We start from a 120-residue nanobody that sits against two helices and the neighbouring loops of its target, the mRNA interferase MqsR, toxin of the bacterial MqsA-MqsR pair.

Target: MEKRMPHCPLERVKALAAARRIRPTGAALKGAKALGMDFPGMLEVITSLKRTDFYKSMTSHIDHRVWQDVYRPLTAIGYVYLKLSVVDDVLIVSFKEL

Starting design: QVQLQESGGGLVQPGGSLRLSCAASGFTFSDSNMYWVRQAPEKGLEWVSTINKDGDKTYYKDSVKGRFTVSRDNAKNTLYLQMNSLKPEDAAQYYCATFVKIDGEWKPYRGQGTQVTVSS

Backbone model:
Amino acid sequence: MEKRMPHCPLERVKALAAARRIRPTGAALKGAKALGMDFPGMLEVITSLKRTDFYKSMTSHIDHRVWQDVYRPLTAIGYVYLKLSVVDDVLIVSFKEL
Amino acid sequence: QVQLQESGGGLVQPGGSLRLSCAASGFTFSDSNMYWVRQAPEKGLEWVSTINKDGDKTYYKDSVKGRFTVSRDNAKNTLYLQMNSLKPEDAAQYYCATFVKIDGEWKPYRGQGTQVTVSS
């Protein structure tokens, strides 16, 4: 399923990130490393997100009840494909070159 | 306010070398990780290299590893890219880029770039 609005408001994503309630998957870390970024670098991107960076929200392939918000920000290193899931904490599901 | 100015581009033969510089002002340079990115005609921005704020961690795109070396001089607010063994596919506009923390949020910045041309 897909929708054209964030499942988790960006303000909440940023608040959770500020509270250090955010973690990457192994795949997201690998994708970030391929772009010369570590976890602090990924946080720089997430805290710089604007609402206009939002692309779409979609349900997880593995669990249809879990929504994932996709952003495509222009960052210091170029466009990034960023996928987030928020059940309790922010999970960075994907972080890769767009 | 925040300013990044690249220099050192030019025309070089394949196998040649260039050293790019990026002069930074308007922010605390030593607090920021620095990035080199490039853009070839009709292509998107491509990440090339990263150096952390202290200069002790460096990262390179696979295609430039062993040929390019990123460095920084925090006392001079300057970022460098030494490019050796240049290939035609390295021809691009090269930009330095960073995030600067403003009012608790990181914001991205990129300079105007310097042109690298590799003649066949």

Numbering runs sequentially along each chain, and residues are the binder's unless marked as the target's. Y35 in CDR1 hydrogen-bonds to target E44, CDR3 lies across target E44, T75 and A76, and framework residues V37, L45 and W47 gather around target I77 and G78. All structures and outcomes here come from computed predictions, with nothing measured. Each step mutates the best design so far, the template.

We begin in CDR3, where F99 rests on target M37, E44, V45, T75 and A76, and W106 on target E44. Do F99→D and W106→Y weaken predicted binding?

Result: Yes, predicted binding is far weaker, and no reliable pose emerges. Aspartate plausibly suffers in a greasy site beside the negative target E44, though either mutation could contribute.

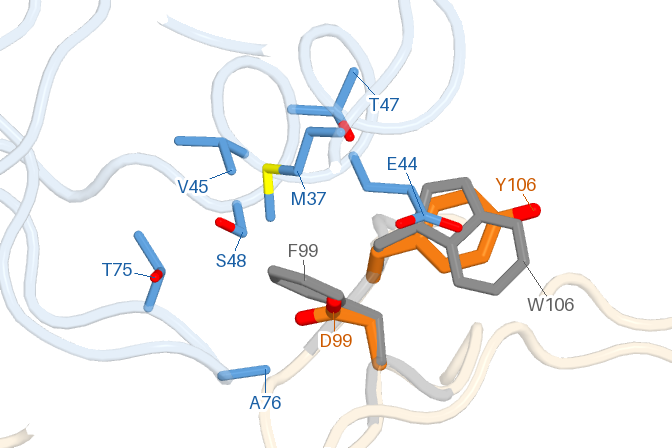
F99→D and W106→Y overlaid on the earlier pose near target M37, E44 and A76, with old side chains gray, new ones orange and target residues blue. Only one of the repeated predictions is pictured each time, with dashes for its possible hydrogen bonds; the description keeps to bonds found in a majority of the models.

Could A97→I, paired with W106→Y, cost the binder some grip in the model? A97 in CDR3 touches target A76, and W106 touches target E44.

Result: Yes, the modelled grip loosens greatly, leaving the pose uncertain. Branched isoleucine may crowd the target loop, but we cannot separate the two mutations.

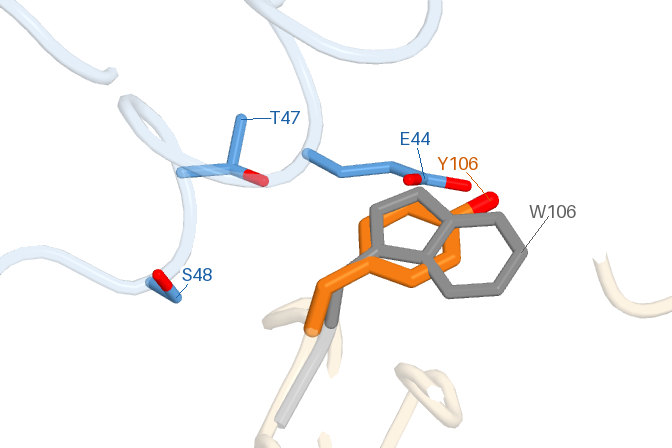
W106→Y overlaid on the earlier pose beside target E44, T47 and S48.

Besides its hydrogen bond, Y35 leans on target M37 and I77, while Y59 in CDR2 meets target G36. Would a variant with Y35→P and Y59→F be expected to bind better or worse than the template?

Result: Worse, by prediction, with no dependable placement. Proline supplies neither an aromatic ring nor a hydroxyl, a likely handicap at position 35.

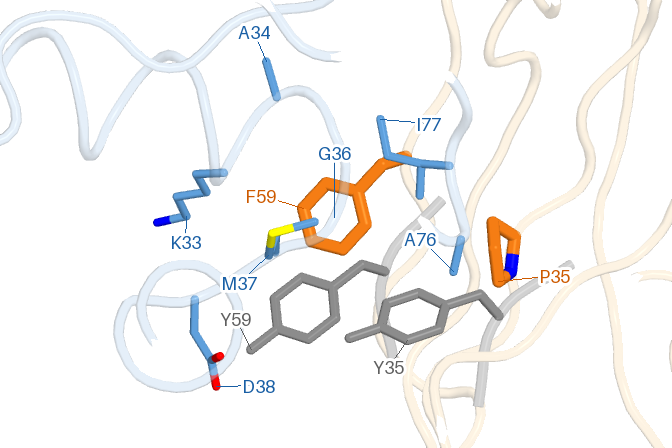
Y35→P and Y59→F near target G36, M37 and I77.

F29 in CDR1 has no lasting target contact, and W106 lies against target E44. How do F29→I and W106→Y affect the predicted thermodynamic favourability of binding?

Result: Computed favourability rises sharply, and this becomes the template. I29 makes no steady contact either, Y106 still meets target E44, and T50 and Y59 stop packing against target G36, so the contacts do not explain the gain. Since Y106 is acceptable here, suspicion for the earlier losses shifts toward D99 and I97.

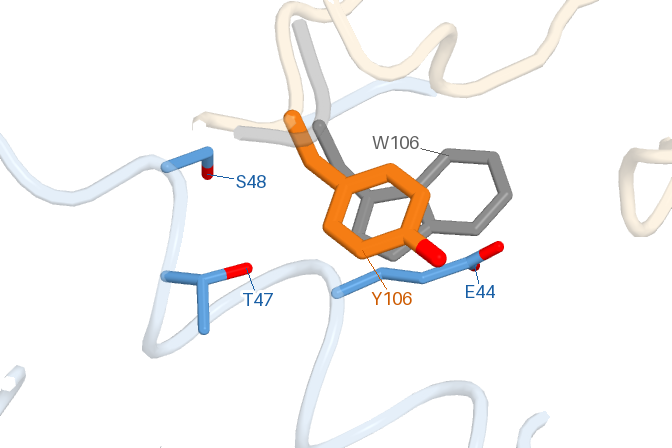
W106→Y beside target E44, T47 and S48.

In this template, N33 in CDR1 touches target E44, and F99 covers target E44, V45, S48, T75 and A76. What do N33→G and F99→H do to modelled binding?

Result: They are predicted to weaken it severely, and the pose is unresolved. Histidine may be too polar for this patch, and glycine may loosen CDR1.

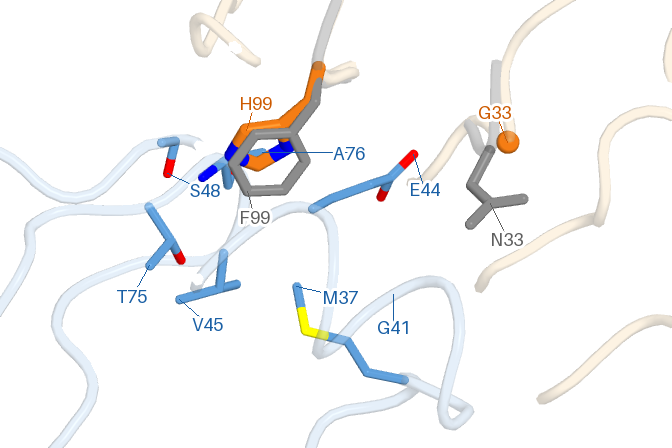
N33→G and F99→H overlaid on the earlier pose near target E44, V45 and A76.

Now take N33, against target E44, and T98 in CDR3, which grazes target A76. Do N33→H and T98→D weaken predicted binding?

Result: Yes, greatly, in the model. H33 hydrogen-bonds to target D38 and makes a backbone hydrogen bond with target E44, while D98 still grazes target A76 and L45 loses target G78. Placing a charge at the base of CDR3 may cost more than the new bonds repay.

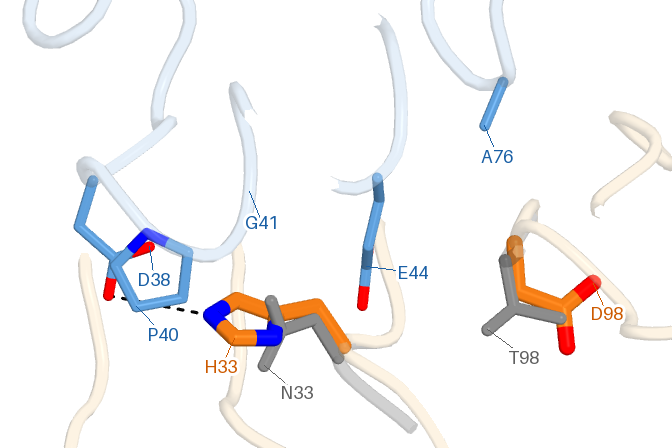
N33→H and T98→D with target D38, E44 and A76.

Could Y35→L and F99→I cost the binder some of its modelled hold? Y35 contacts target M37, E44 and I77, and F99 spans from the helix at target V45 to the loop at target A76.

Result: Yes, the predicted hold is much looser, with no trustworthy pose. Both replacements are hydrophobic, which suggests that greasiness alone cannot stand in for this aromatic pair.

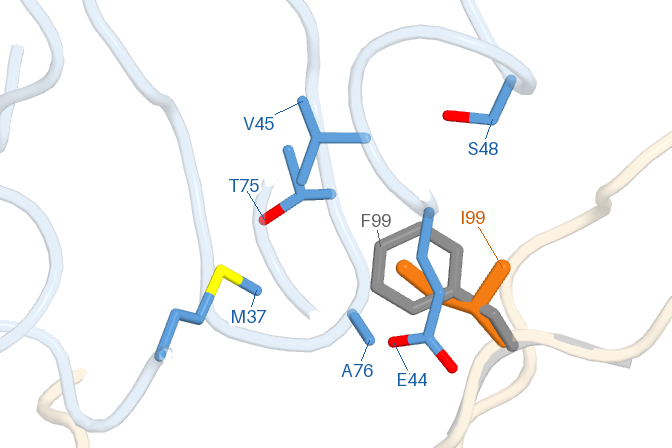
F99→I overlaid on the earlier pose among target M37, V45 and A76.

A97 and F99 share target A76, with F99 also reaching the helix. Is a variant with A97→M and F99→Y predicted to bind better or worse than the template?

Result: Far worse, the prediction says. Both keep their partners, and Y99 adds a hydrogen bond to the backbone of target A76. Other contacts rearrange, with V37 losing target I77 and W47 losing target A34, so the added bulk may shift the binder's seating.

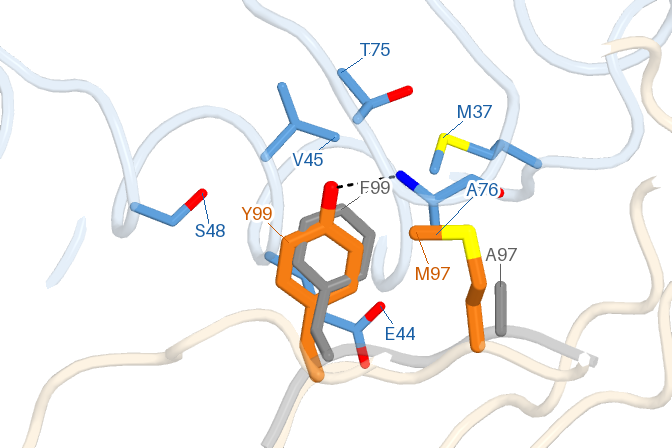
A97→M and F99→Y against target E44, T75 and A76.

Return to Y35, on target M37, E44 and I77, and T98, just brushing target A76. How favourable is predicted binding after Y35→H and T98→V?

Result: Computed favourability drops steeply, and no clear pose forms. Histidine may be too short to bridge the partners that tyrosine reaches.

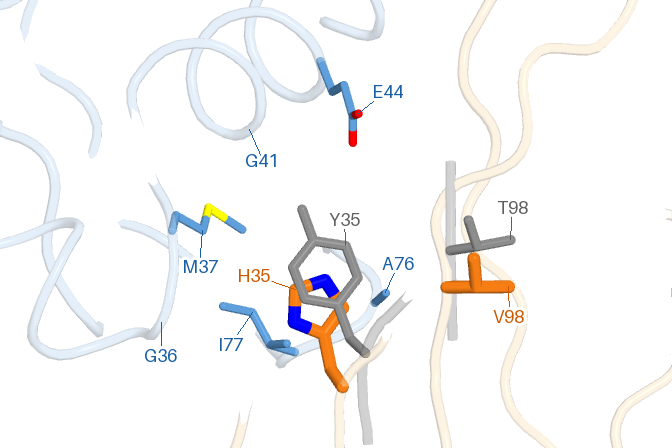
Y35→H and T98→V near target M37, E44, A76 and I77.

K57 in CDR2 has no stable target partner, while Y106 rests on target E44. What do K57→R and the reversal Y106→W do to binding in the model?

Result: They weaken predicted binding. R57 finds no steady partner and W106 still meets target E44. This hints that tyrosine suits position 106 better, although the arginine could share the blame.

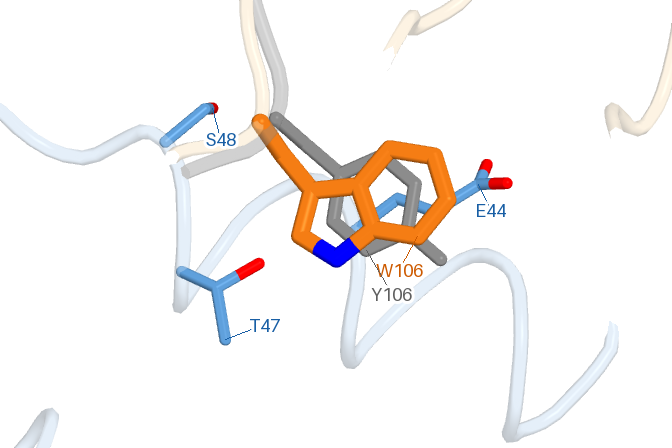
Y106→W beside target E44, T47 and S48.

Neither S32 in CDR1 nor K107 in CDR3 touches the target consistently. Do S32→K and K107→Q weaken computed binding?

Result: No, they strengthen predicted binding, and both join the template. K32 has no steady contact, while Q107 brushes target S48 and K50. Y106 gains a hydrogen bond to target E44, Y35 reaches target A76 and W47 target I77, although E105 loses its salt bridge to target K14 and P108 leaves target A76. Removing a positive charge near target K50 may ease repulsion, but neither mutation is tested alone.

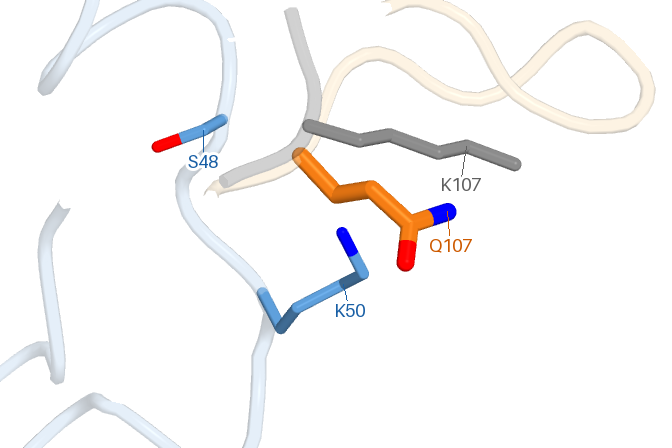
K107→Q beside target S48 and K50.

Y59 now skims target D38, and P108 in CDR3 sits on target T75. Could Y59→H and P108→A loosen the predicted grip?

Result: Yes, the modelled grip loosens greatly. H59 meets target G36 and A108 meets target A76. New polar contacts appear elsewhere, but Y35 and Y106 both lose their hydrogen bonds to target E44. Proline's rigidity may help preserve that arrangement.

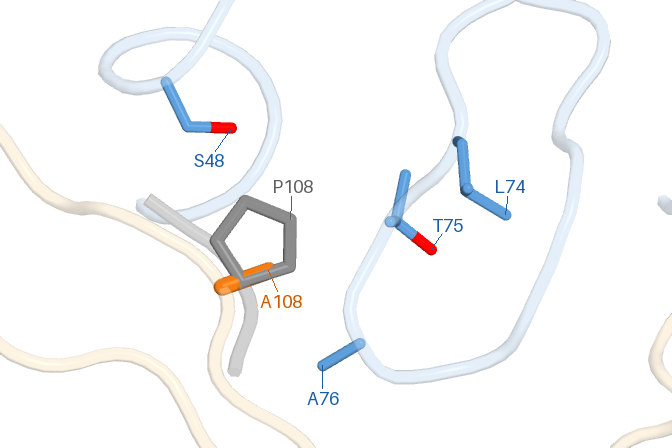
P108→A near target L74, T75 and A76.

Would a variant with Y35→H and T98→I be expected to bind better or worse than the template? Here Y35 touches target M37, A76 and I77 and bonds to target E44, while T98 only just reaches target A76.

Result: Far worse in prediction, without a settled pose. Histidine again accompanies a large loss, pointing toward position 35, though both variants also remove threonine's hydroxyl.

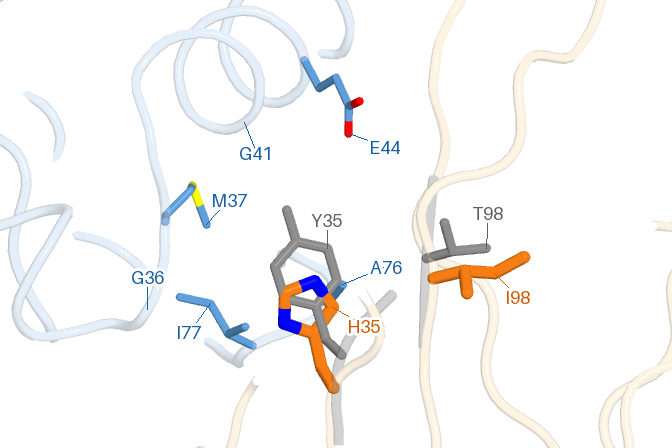
Y35→H and T98→I near target M37, E44, A76 and I77.

N33 lightly touches target D38, G41 and E44, close to where Y35 bonds to that glutamate. How do N33→I and Y35→Q affect the computed favourability of binding?

Result: Predicted favourability falls a long way, and the placement is unreliable. Glutamine can hydrogen-bond, but probably cannot replace a broad ring against target M37 and I77.

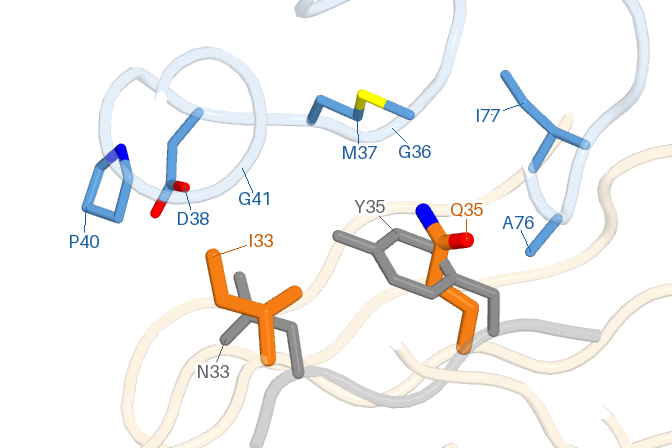
N33→I and Y35→Q near target M37, D38, G41 and I77.

What do Y35→R and Y59→V do to predicted binding? The first tyrosine engages target M37, E44, A76 and I77, and the second grazes target D38.

Result: Expected binding is much weaker, with no convincing pose. Arginine could in principle pair with target E44, but its charge may fit poorly among the hydrophobic neighbours.

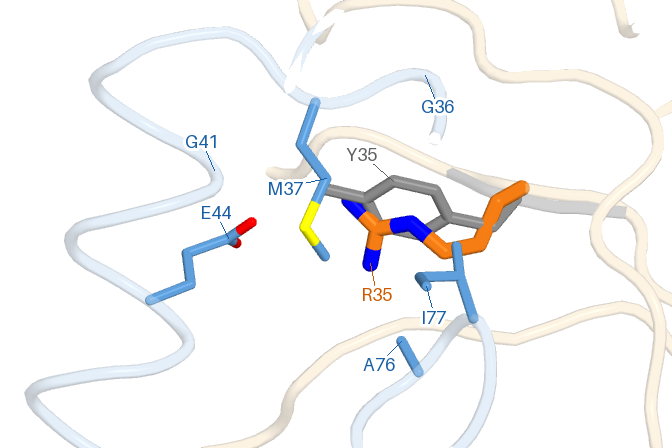
Y35→R overlaid on the earlier pose near target M37, E44 and I77.

F99 covers target M37, E44, V45, S48, T75 and A76, and P108 adjoins target T75. Do F99→Y and P108→Y weaken modelled binding?

Result: Yes, the predicted loss is large. Y99 again bonds to the backbone of target A76 but gives up target M37 and V45, while Y108 spreads over target L74, T75 and A76. Y35 and Y106 lose their bonds to target E44, suggesting that contact with the loop comes at the helix's expense.

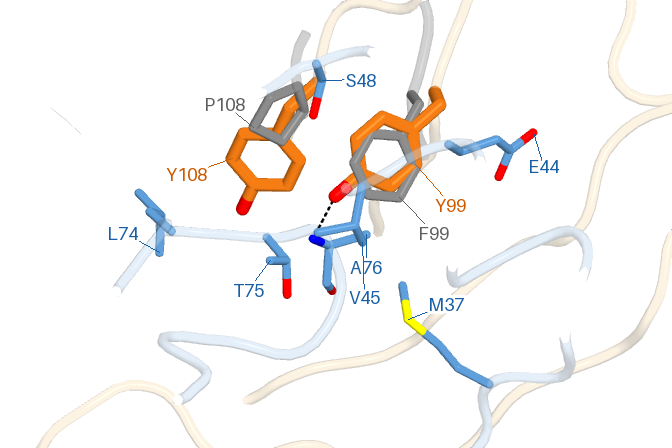
F99→Y and P108→Y with target E44, V45, L74, T75 and A76.

A97 nestles against target A76, while Y106 bonds to target E44 and lies along target T47 and S48. Could A97→W and Y106→A cost the binder some of its predicted grip?

Result: Yes, much of the computed grip goes, and the pose is in doubt. Tryptophan probably overfills one site while alanine leaves the other bare.

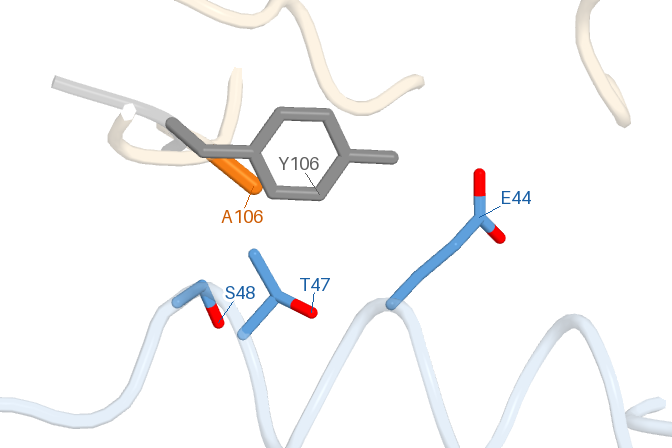
Y106→A overlaid on the earlier pose beside target E44, T47 and S48.

The best design overall carries F29→I, S32→K, W106→Y and K107→Q. It is predicted to bind far better than the start, with a confidently modelled interface.

Final design: QVQLQESGGGLVQPGGSLRLSCAASGFTISDKNMYWVRQAPEKGLEWVSTINKDGDKTYYKDSVKGRFTVSRDNAKNTLYLQMNSLKPEDAAQYYCATFVKIDGEYQPYRGQGTQVTVSS

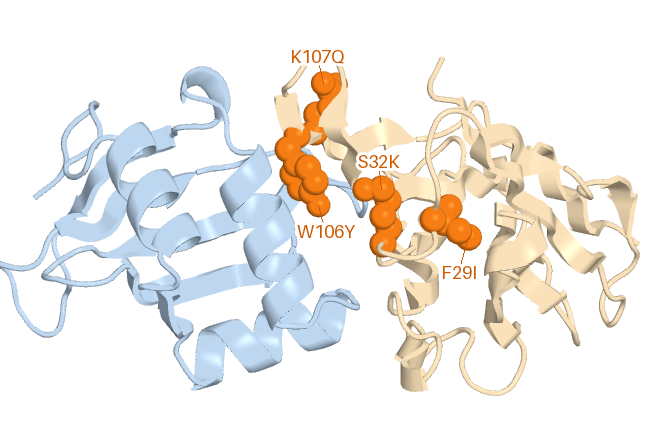
The final complex, with the target pale blue, the binder pale orange and the mutated side chains as orange spheres.

So what does this target want? The predictions favour an aromatic core: tyrosines at 35 and 106 hydrogen-bonding to target E44, and phenylalanine at 99 spanning target M37, V45 and A76. Around it they favour a small A97 and a rigid P108, with hydrophobic V37, L45 and W47 around target I77 and G78, and T50 bonding to the backbone of target G36. I29, K32 and a neutral Q107 accompany the gains with little or no direct contact.

The predictions disfavour replacing Y35 or F99, enlarging A97, and trading the bonds to target E44 for contacts elsewhere. Because the mutations all come in pairs, each single-position preference remains an inference.